Engineer: The target is a thioredoxin family protein from Actinomycetota: MDIELLYFDGCPNWHLTHERLTEALNATGSPGQAVRLRPVDTDATAQALRFPGSPTIRIDGQDPFPAPGETYGPTCRLYTTRDGLAGAPTVDQLVQVLTHGP

The starting antibody Fv, with heavy (HC) and light (LC) chains each numbered sequentially, is: VH: QVQLQQSGPRLVRPSQTLSLTCAISGDSISSDGVTWSWIRQSPSRGLEWLGRTYTGFGPYNDYAVSVKSRITVNPDTSRNQFTLQLNSVTPEDTALYYCARTRYGLRGGSRRRSFYWGQGTLVTVSS VL: QSALTQPASVSGSPGQSITISCTGTSSDVDLYGSVNWYQQHPDKAPKVLLYEDSKRPSGVSSRFSGSKSGNTASLTISGLQAEDQADYHCSSTVPGVGRVFGGGTKLTVL

The predicted pose of the binder on its target:
Amino acid sequence: MDIELLYFDGCPNWHLTHERLTEALNATGSPGQAVRLRPVDTDATAQALRFPGSPTIRIDGQDPFPAPGETYGPTCRLYTTRDGLAGAPTVDQLVQVLTHGP
Amino acid sequence: QVQLQQSGPRLVRPSQTLSLTCAISGDSISSDGVTWSWIRQSPSRGLEWLGRTYTGFGPYNDYAVSVKSRITVNPDTSRNQFTLQLNSVTPEDTALYYCARTRYGLRGGSRRRSFYWGQGTLVTVSS
Amino acid sequence: QSALTQPASVSGSPGQSITISCTGTSSDVDLYGSVNWYQQHPDKAPKVLLYEDSKRPSGVSSRFSGSKSGNTASLTISGLQAEDQADYHCSSTVPGVGRVFGGGTKLTVL
Repeated sequence: MDIELLYFDGCPNWHLTHERLTEALNATGSPGQAVRLRPVDTDATAQALRFPGSPTIRIDGQDPFPAPGETYGPTCRLYTTRDGLAGAPTVDQLVQVLTHGP
Repeated sequence: QVQLQQSGPRLVRPSQTLSLTCAISGDSISSDGVTWSWIRQSPSRGLEWLGRTYTGFGPYNDYAVSVKSRITVNPDTSRNQFTLQLNSVTPEDTALYYCARTRYGLRGGSRRRSFYWGQGTLVTVSS
Repeated sequence: QSALTQPASVSGSPGQSITISCTGTSSDVDLYGSVNWYQQHPDKAPKVLLYEDSKRPSGVSSRFSGSKSGNTASLTISGLQAEDQADYHCSSTVPGVGRVFGGGTKLTVL
């Protein structure tokens, strides 16, 4: 399993996402799974990588969360959770995507 | 018209805590897509980013590894300001300290960046 | 000492173009985020001149341009003017470290 966490430095929600992803990997039986951190700091890089905002997770090259559209850029991404809009997925959402696949 | 006004003591004794305040006008510390930073400048080290506070969705403080054990950056929403505390200072902490605002924006909003710096506060650490 | 290397000084005459380099000390080009450039006149706070390697904030002259190739970023100042005499700094980000600055470059206009 190849897991990338794409982030923009100006949007610090990737720190919380990294912590939650580690917790979800432990809960799903993959405590040693590496997560590669990849900075996306320019419009050019965001277009090339189809980066919809920070943070973005890719599992085997695929983003398991609904794309908010085709707008790409080094901006903050919002996630729809049970409790409303947030800057990061919940642990439960991450467990769900890890167990049901991309 | 965002303005950042710095205040705090200009002389601090070794081993004490350096404390500075950055007061914000023309914006709210709770604005989304904005980070509030401290940077310092000295002849020996040049410019050094020290840390930031982000008070938008998913609040977070982020510190330079070189000072992480000694630094706290605190937002104060009631006074619309943020502070720097740097513990256990030595003469090597003598520097011109700046606060700064950087706007990064949210997805779907403006991606235009804006940058504002305070006037700077020279702090001398000496016995 | 600094994670980003700049020349200590550069000089040029009015009307010329000059270039200031900013090179990461690590050969891992993926280690570094995008580059900001700052202009600093004596006794003044730094001013952001370029961000995201080459973008200009509102109010910055088109005489200032930026590029990046590999682990080296460049600031180019065309049509050099007396008021361009200043210190110039670059910055980038490194995961696990934070924002880092180059040592600065003093530009002299002769």

Analyst: Every structure and every verdict on binding here comes from computation rather than measurement.

Engineer: What happens with glutamine in place of HC Arg52?

Analyst: It is expected to reduce affinity sharply. The arginine lies against target Asp9, forming a salt bridge and a hydrogen bond to its backbone. With glutamine, the antibody has no reliable placement. A shorter, neutral side chain probably cannot hold that aspartate.

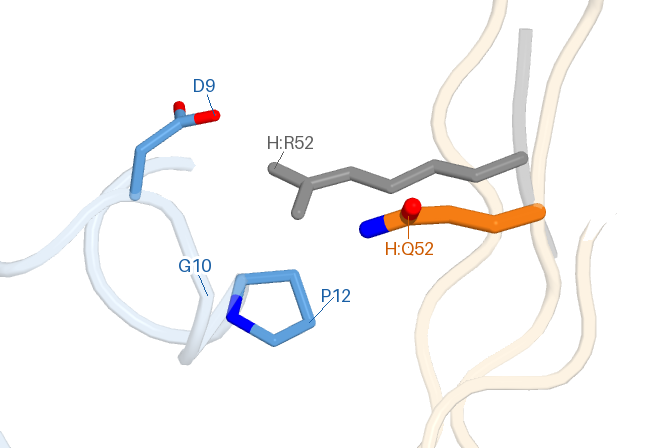
Glutamine (orange) in place of HC Arg52 (gray), with target Asp9, Gly10 and Pro12 (blue). These views use one predicted model apiece and draw its polar contacts as dashes; only those that persist from model to model count as bonds in the text.

Engineer: And lysine in place of LC Ser34?

Analyst: That edit is also expected to reduce affinity greatly. The serine sits against target Asp41 and hydrogen-bonds to it through its own backbone. Lysine might seem a natural partner for aspartate, but no dependable pose emerges, perhaps because the spot lacks room for it.

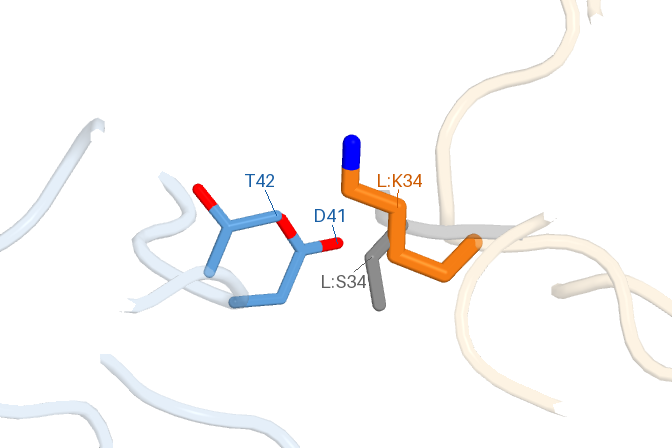
Lysine in place of LC Ser34, with target Asp41 and Thr42.

Engineer: What about that lysine together with arginine in place of HC Tyr54 and aspartate in place of LC Glu52?

Analyst: Together they are expected to reduce affinity steeply. Originally HC Tyr54 rests on target Pro12, while LC Glu52 touches target Thr42 and bonds to the backbone of Asp43, despite their like charges. The new pose is uncertain. Since the lysine is damaging alone, the other edits cannot be judged.

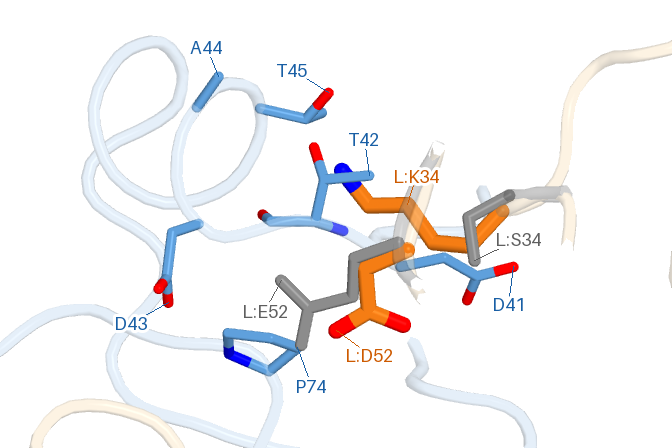
Aspartate in place of LC Glu52 and lysine in place of LC Ser34, laid onto the earlier pose, with target Asp41, Thr42 and Asp43.

Engineer: How does isoleucine in place of HC Arg113 fare?

Analyst: Predicted affinity stays about the same, so the edit is not kept. The arginine touches target Phe8 and bonds to the backbone of Pro74, whereas isoleucine makes no lasting contact. Elsewhere, HC Asp62 gains a hydrogen bond to target His15, and HC Arg107 loses its backbone bond to target Cys76. HC Arg113 seems dispensable, or its loss is offset.

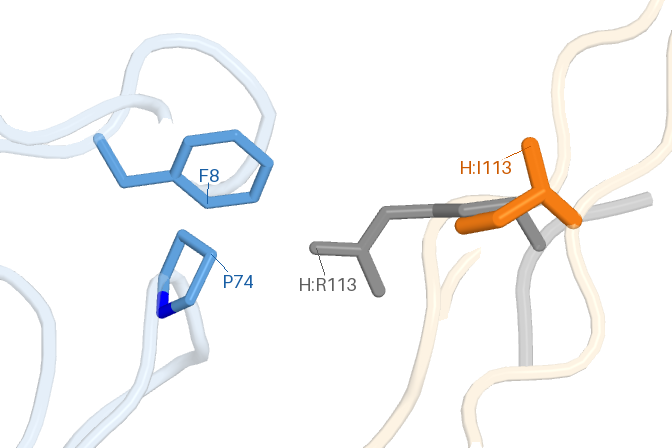
Isoleucine in place of HC Arg113, with target Phe8 and Pro74.

Engineer: Take histidine in place of HC Thr35, asparagine in place of HC Tyr104 and leucine in place of LC Pro95.

Analyst: This set is expected to reduce affinity greatly. HC Tyr104 covers target Phe8 and Gly10, while the threonine and proline only graze target Gly10 and Tyr7, respectively. The variant has no trustworthy pose. Lost aromatic packing is a plausible cause, but this trial doesn't isolate it.

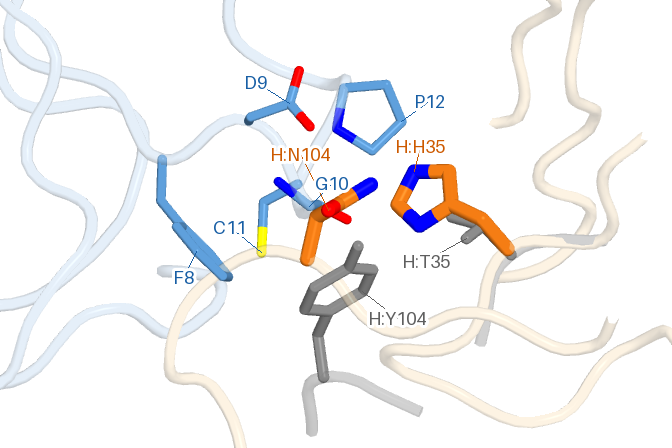
Asparagine in place of HC Tyr104 and histidine in place of HC Thr35, laid onto the earlier pose, with target Phe8 through Pro12.

Engineer: And serine in place of LC Thr93?

Analyst: It is expected to enhance affinity, and this becomes the best design so far. Serine keeps the hydroxyl and drops a methyl group. Both residues lie against target Asp9, and HC Arg107 loses its packing with target Pro68, so the contacts don't explain the gain.

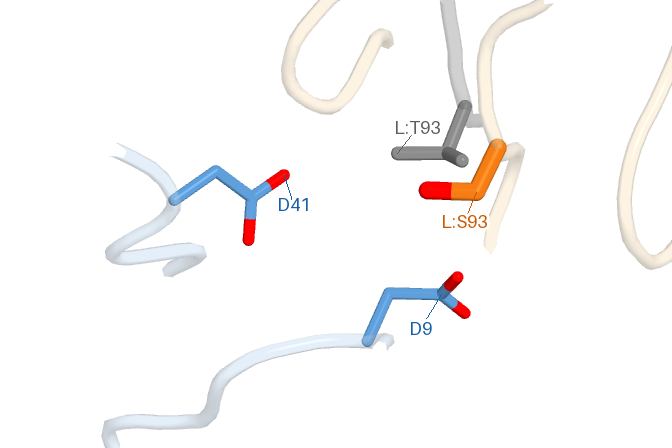
Serine in place of LC Thr93, with target Asp9 and Asp41.

Engineer: On that design, what about leucine in place of HC Tyr54, threonine in place of HC Tyr104 and tyrosine in place of HC Arg107?

Analyst: They are expected to reduce affinity sharply. The original tyrosines cover target Pro12, Phe8 and Gly10, and the arginine bonds to the target backbone at Pro52, Pro68 and Thr71. No clear pose remains, possibly because several supports go at once.

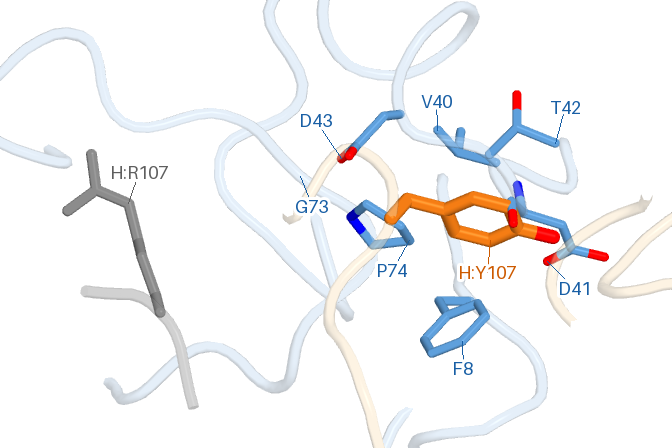
Tyrosine in place of HC Arg107, laid onto the earlier pose, with target Phe8, Asp41, Asp43 and Pro74.

Engineer: What of leucine in place of HC Phe57, phenylalanine in place of HC Tyr104 and valine in place of LC Pro95?

Analyst: Mild as they look, these edits are expected to reduce affinity greatly. HC Phe57 lies on a hydrophobic patch of target Leu78, Leu85 and Ala86. The variant gives up that ring, a hydroxyl near target Phe8 and a rigid proline near target Tyr7. It cannot be placed reliably, and the blame cannot be divided.

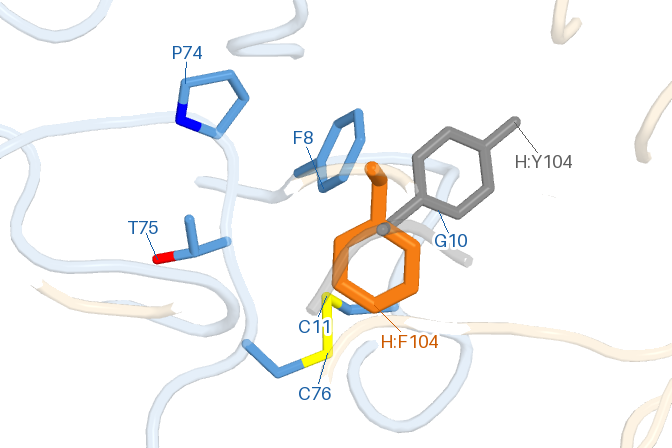
Phenylalanine in place of HC Tyr104, with target Phe8, Gly10 and Cys11.

Engineer: And glutamine in place of HC Phe57, valine in place of HC Arg113 and arginine in place of LC Ser34?

Analyst: That combination is expected to reduce affinity. The antibody adopts another pose: HC Gln57 meets target Asn26 and Pro31 instead of the hydrophobic patch, and LC Arg34 leaves target Asp41 to bond with Gln96, Thr99 and Gly101. HC Val113 just brushes the target's tail. The new contacts apparently don't repay the old.

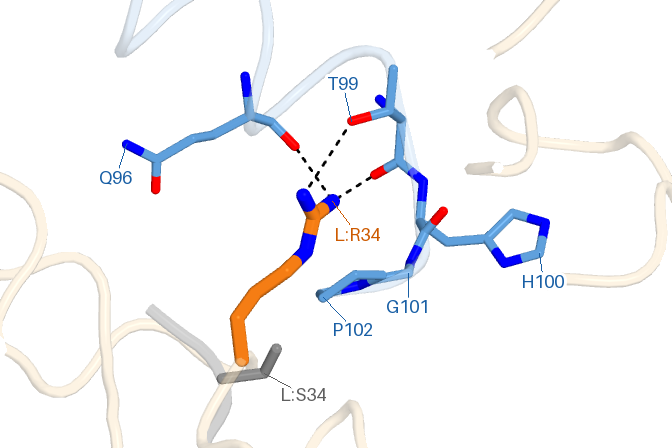
Arginine in place of LC Ser34, with the old binder laid onto the new pose, beside target Gln96, Thr99, His100 and Gly101.

Engineer: What about leucine in place of HC Phe57, phenylalanine in place of HC Gly58 and leucine in place of LC Gly96?

Analyst: These are expected to enhance affinity, and all three carry forward. HC Phe58 takes over target Leu78, Leu85 and Ala86, also covering Gly87 and bonding through its backbone to Asn13, while HC Leu57 only skims the patch. LC Leu96 reaches target Trp14, His18 and Leu37, where glycine had no stable contact. Added hydrophobic burial probably outweighs HC Leu106 leaving target Cys76 and Leu78, though no single edit can be credited.

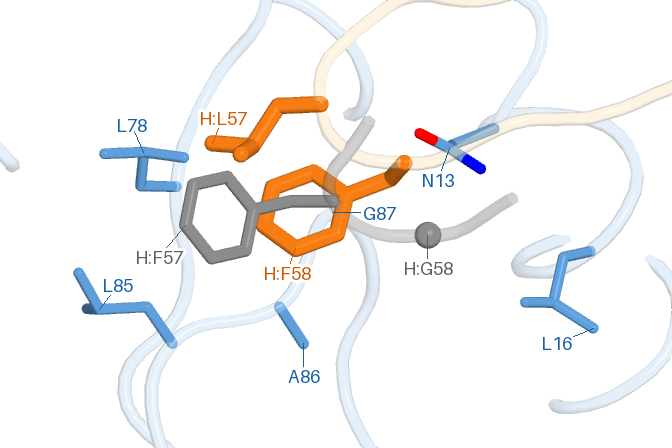
Phenylalanine in place of HC Gly58 and leucine in place of HC Phe57, with target Asn13, Leu78, Leu85 and Ala86.

Engineer: From there, take leucine in place of HC Arg107, glycine in place of LC Ser93 and isoleucine in place of LC Pro95.

Analyst: The three are expected to reduce affinity steeply. In the best design so far, the arginine touches target Thr75, the serine grazes target Asp9 and Asp41, and the proline fits against target Tyr7 and Leu37. The variant finds no convincing pose. Adding glycine while removing proline may loosen that LC loop.

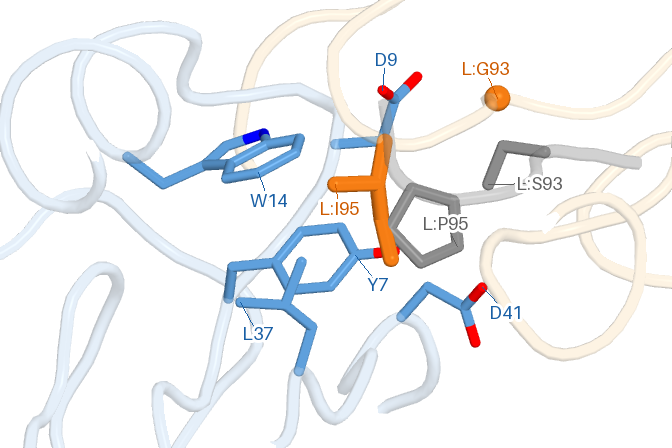
Isoleucine in place of LC Pro95 and glycine in place of LC Ser93, with target Tyr7, Asp9 and Leu37.

Engineer: How about arginine in place of LC Ser93?

Analyst: This edit is expected to enhance affinity and joins the best design so far. Where serine hardly reached, arginine forms a salt bridge with target Asp9, lies against Trp14 and hydrogen-bonds to His15. Its length and positive charge seem to suit this site, even though LC Leu96 loses target Trp14 and HC Asp62 comes near the like-charged target Asp9.

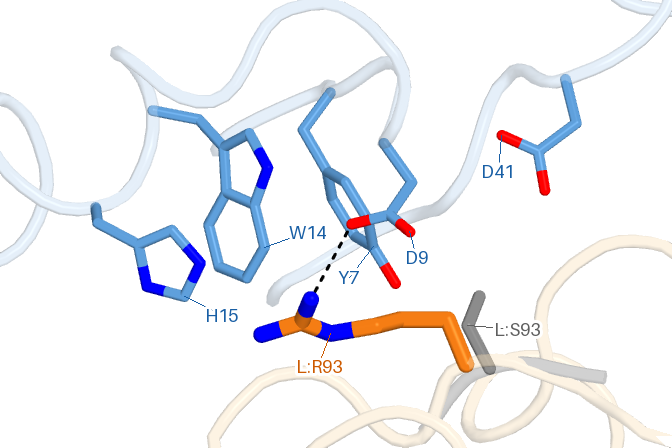
Arginine in place of LC Ser93, with target Asp9, Trp14 and His15.

Engineer: And serine in place of LC Arg99?

Analyst: It is expected to reduce affinity greatly. This arginine also forms a salt bridge with target Asp9, and serine holds nothing steadily. LC Arg93 and Pro95 both lose target Trp14 too, suggesting that LC Arg99 helps position the loop besides supplying charge.

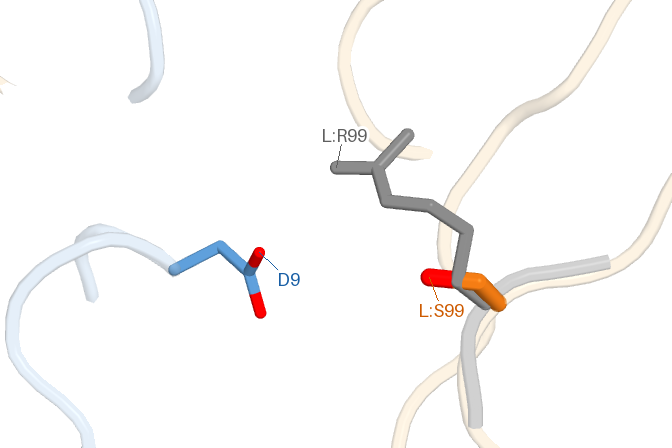
Serine in place of LC Arg99, with target Asp9.

Engineer: What does valine in place of LC Pro95 do alone?

Analyst: Even alone, it is expected to reduce affinity sharply. Valine keeps target Tyr7 and Leu37 but misses Trp14. LC Arg93 also loses that tryptophan, and LC Leu96 loses target His18. Proline's ring restricts the backbone, which probably sets up its neighbours' contacts.

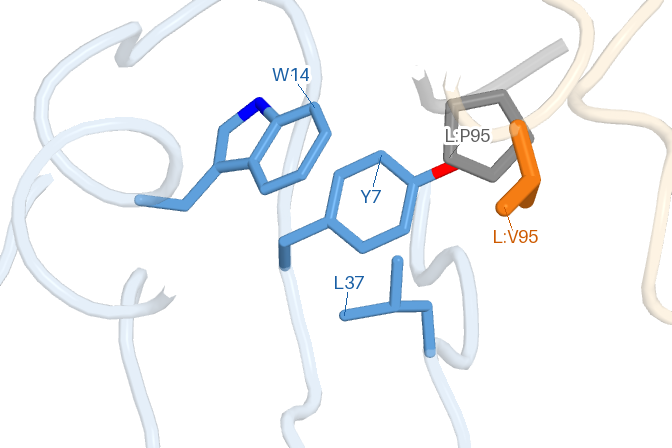
Valine in place of LC Pro95, with target Tyr7, Trp14 and Leu37.

Engineer: Consider lysine in place of HC Arg52, serine in place of HC Arg111 and valine in place of LC Leu96.

Analyst: They are expected to reduce affinity by a wide margin. The pose changes: HC Lys52 gives up target Asp9 and merely brushes His15, while LC Val96 leaves target His18 and Leu37 to graze Asn26. HC position 111 has no stable contact either way. Charge alone may not replace arginine's hydrogen-bonding geometry, but the accompanying edits leave that open.

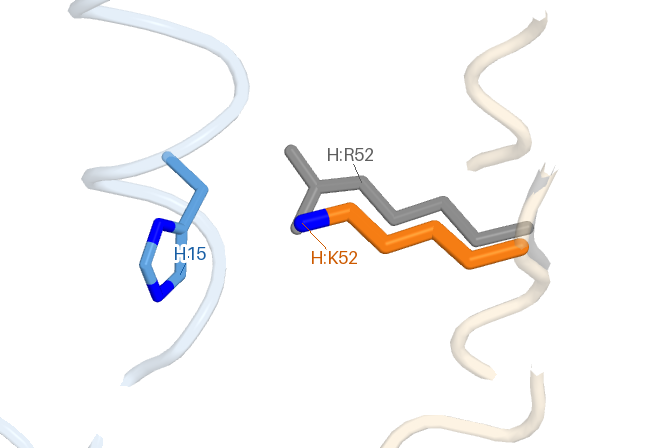
Lysine in place of HC Arg52, with the old binder laid onto the new pose, beside target His15.

Engineer: And tryptophan in place of HC Tyr104, with asparagine in place of both LC Arg93 and LC Arg99?

Analyst: This set is expected to reduce affinity greatly. Tryptophan still covers target Phe8 and Gly10. LC Asn93 hydrogen-bonds to target Tyr7 and Asp9, while LC Asn99 scarcely reaches that aspartate. Both LC salt bridges to it are gone, a likely cause, though not an isolated one.

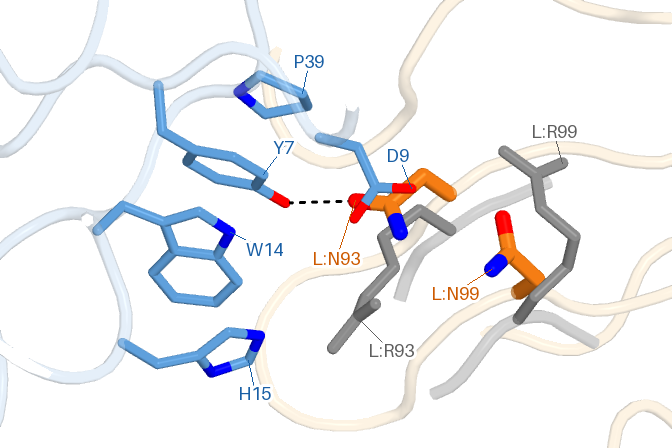
Asparagine in place of LC Arg93 and LC Arg99, with target Tyr7, Asp9, Trp14 and His15.

Engineer: Which design is best overall?

Analyst: The one carrying HC Leu57 and Phe58 with LC Arg93 and Leu96. Together these edits are expected to enhance affinity greatly over the start: VH: QVQLQQSGPRLVRPSQTLSLTCAISGDSISSDGVTWSWIRQSPSRGLEWLGRTYTGLFPYNDYAVSVKSRITVNPDTSRNQFTLQLNSVTPEDTALYYCARTRYGLRGGSRRRSFYWGQGTLVTVSS VL: QSALTQPASVSGSPGQSITISCTGTSSDVDLYGSVNWYQQHPDKAPKVLLYEDSKRPSGVSSRFSGSKSGNTASLTISGLQAEDQADYHCSSRVPLVGRVFGGGTKLTVL

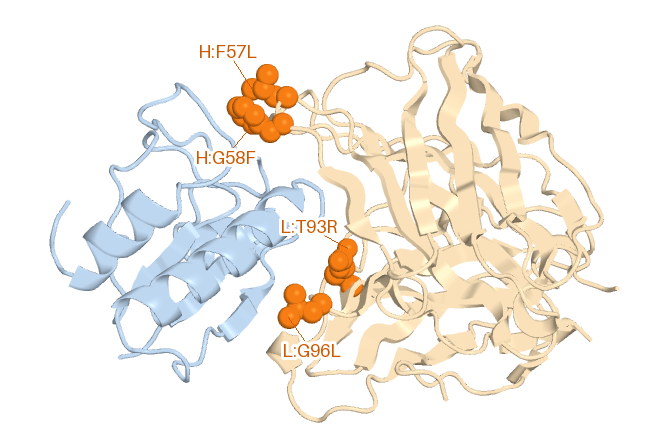
The whole final complex, with the target pale blue, the binder pale orange and side chains that differ from the start as orange spheres.

Engineer: What does this target want from a binder?

Analyst: The predictions favor arginines around target Asp9, at HC 52, LC 93 and LC 99. They also favor hydrophobic cover nearby: HC Phe58 on the target's Leu78 patch, rigid LC Pro95 against target Tyr7 and Trp14, and LC Leu96 against target His18 and Leu37. Aromatic HC Tyr54 and Tyr104 remain over target Pro12 and Phe8, though neither is edited alone. The predictions argue against neutral replacements for those arginines, giving up the proline, or putting a long, positive side chain in place of the small LC Ser34 beside target Asp41.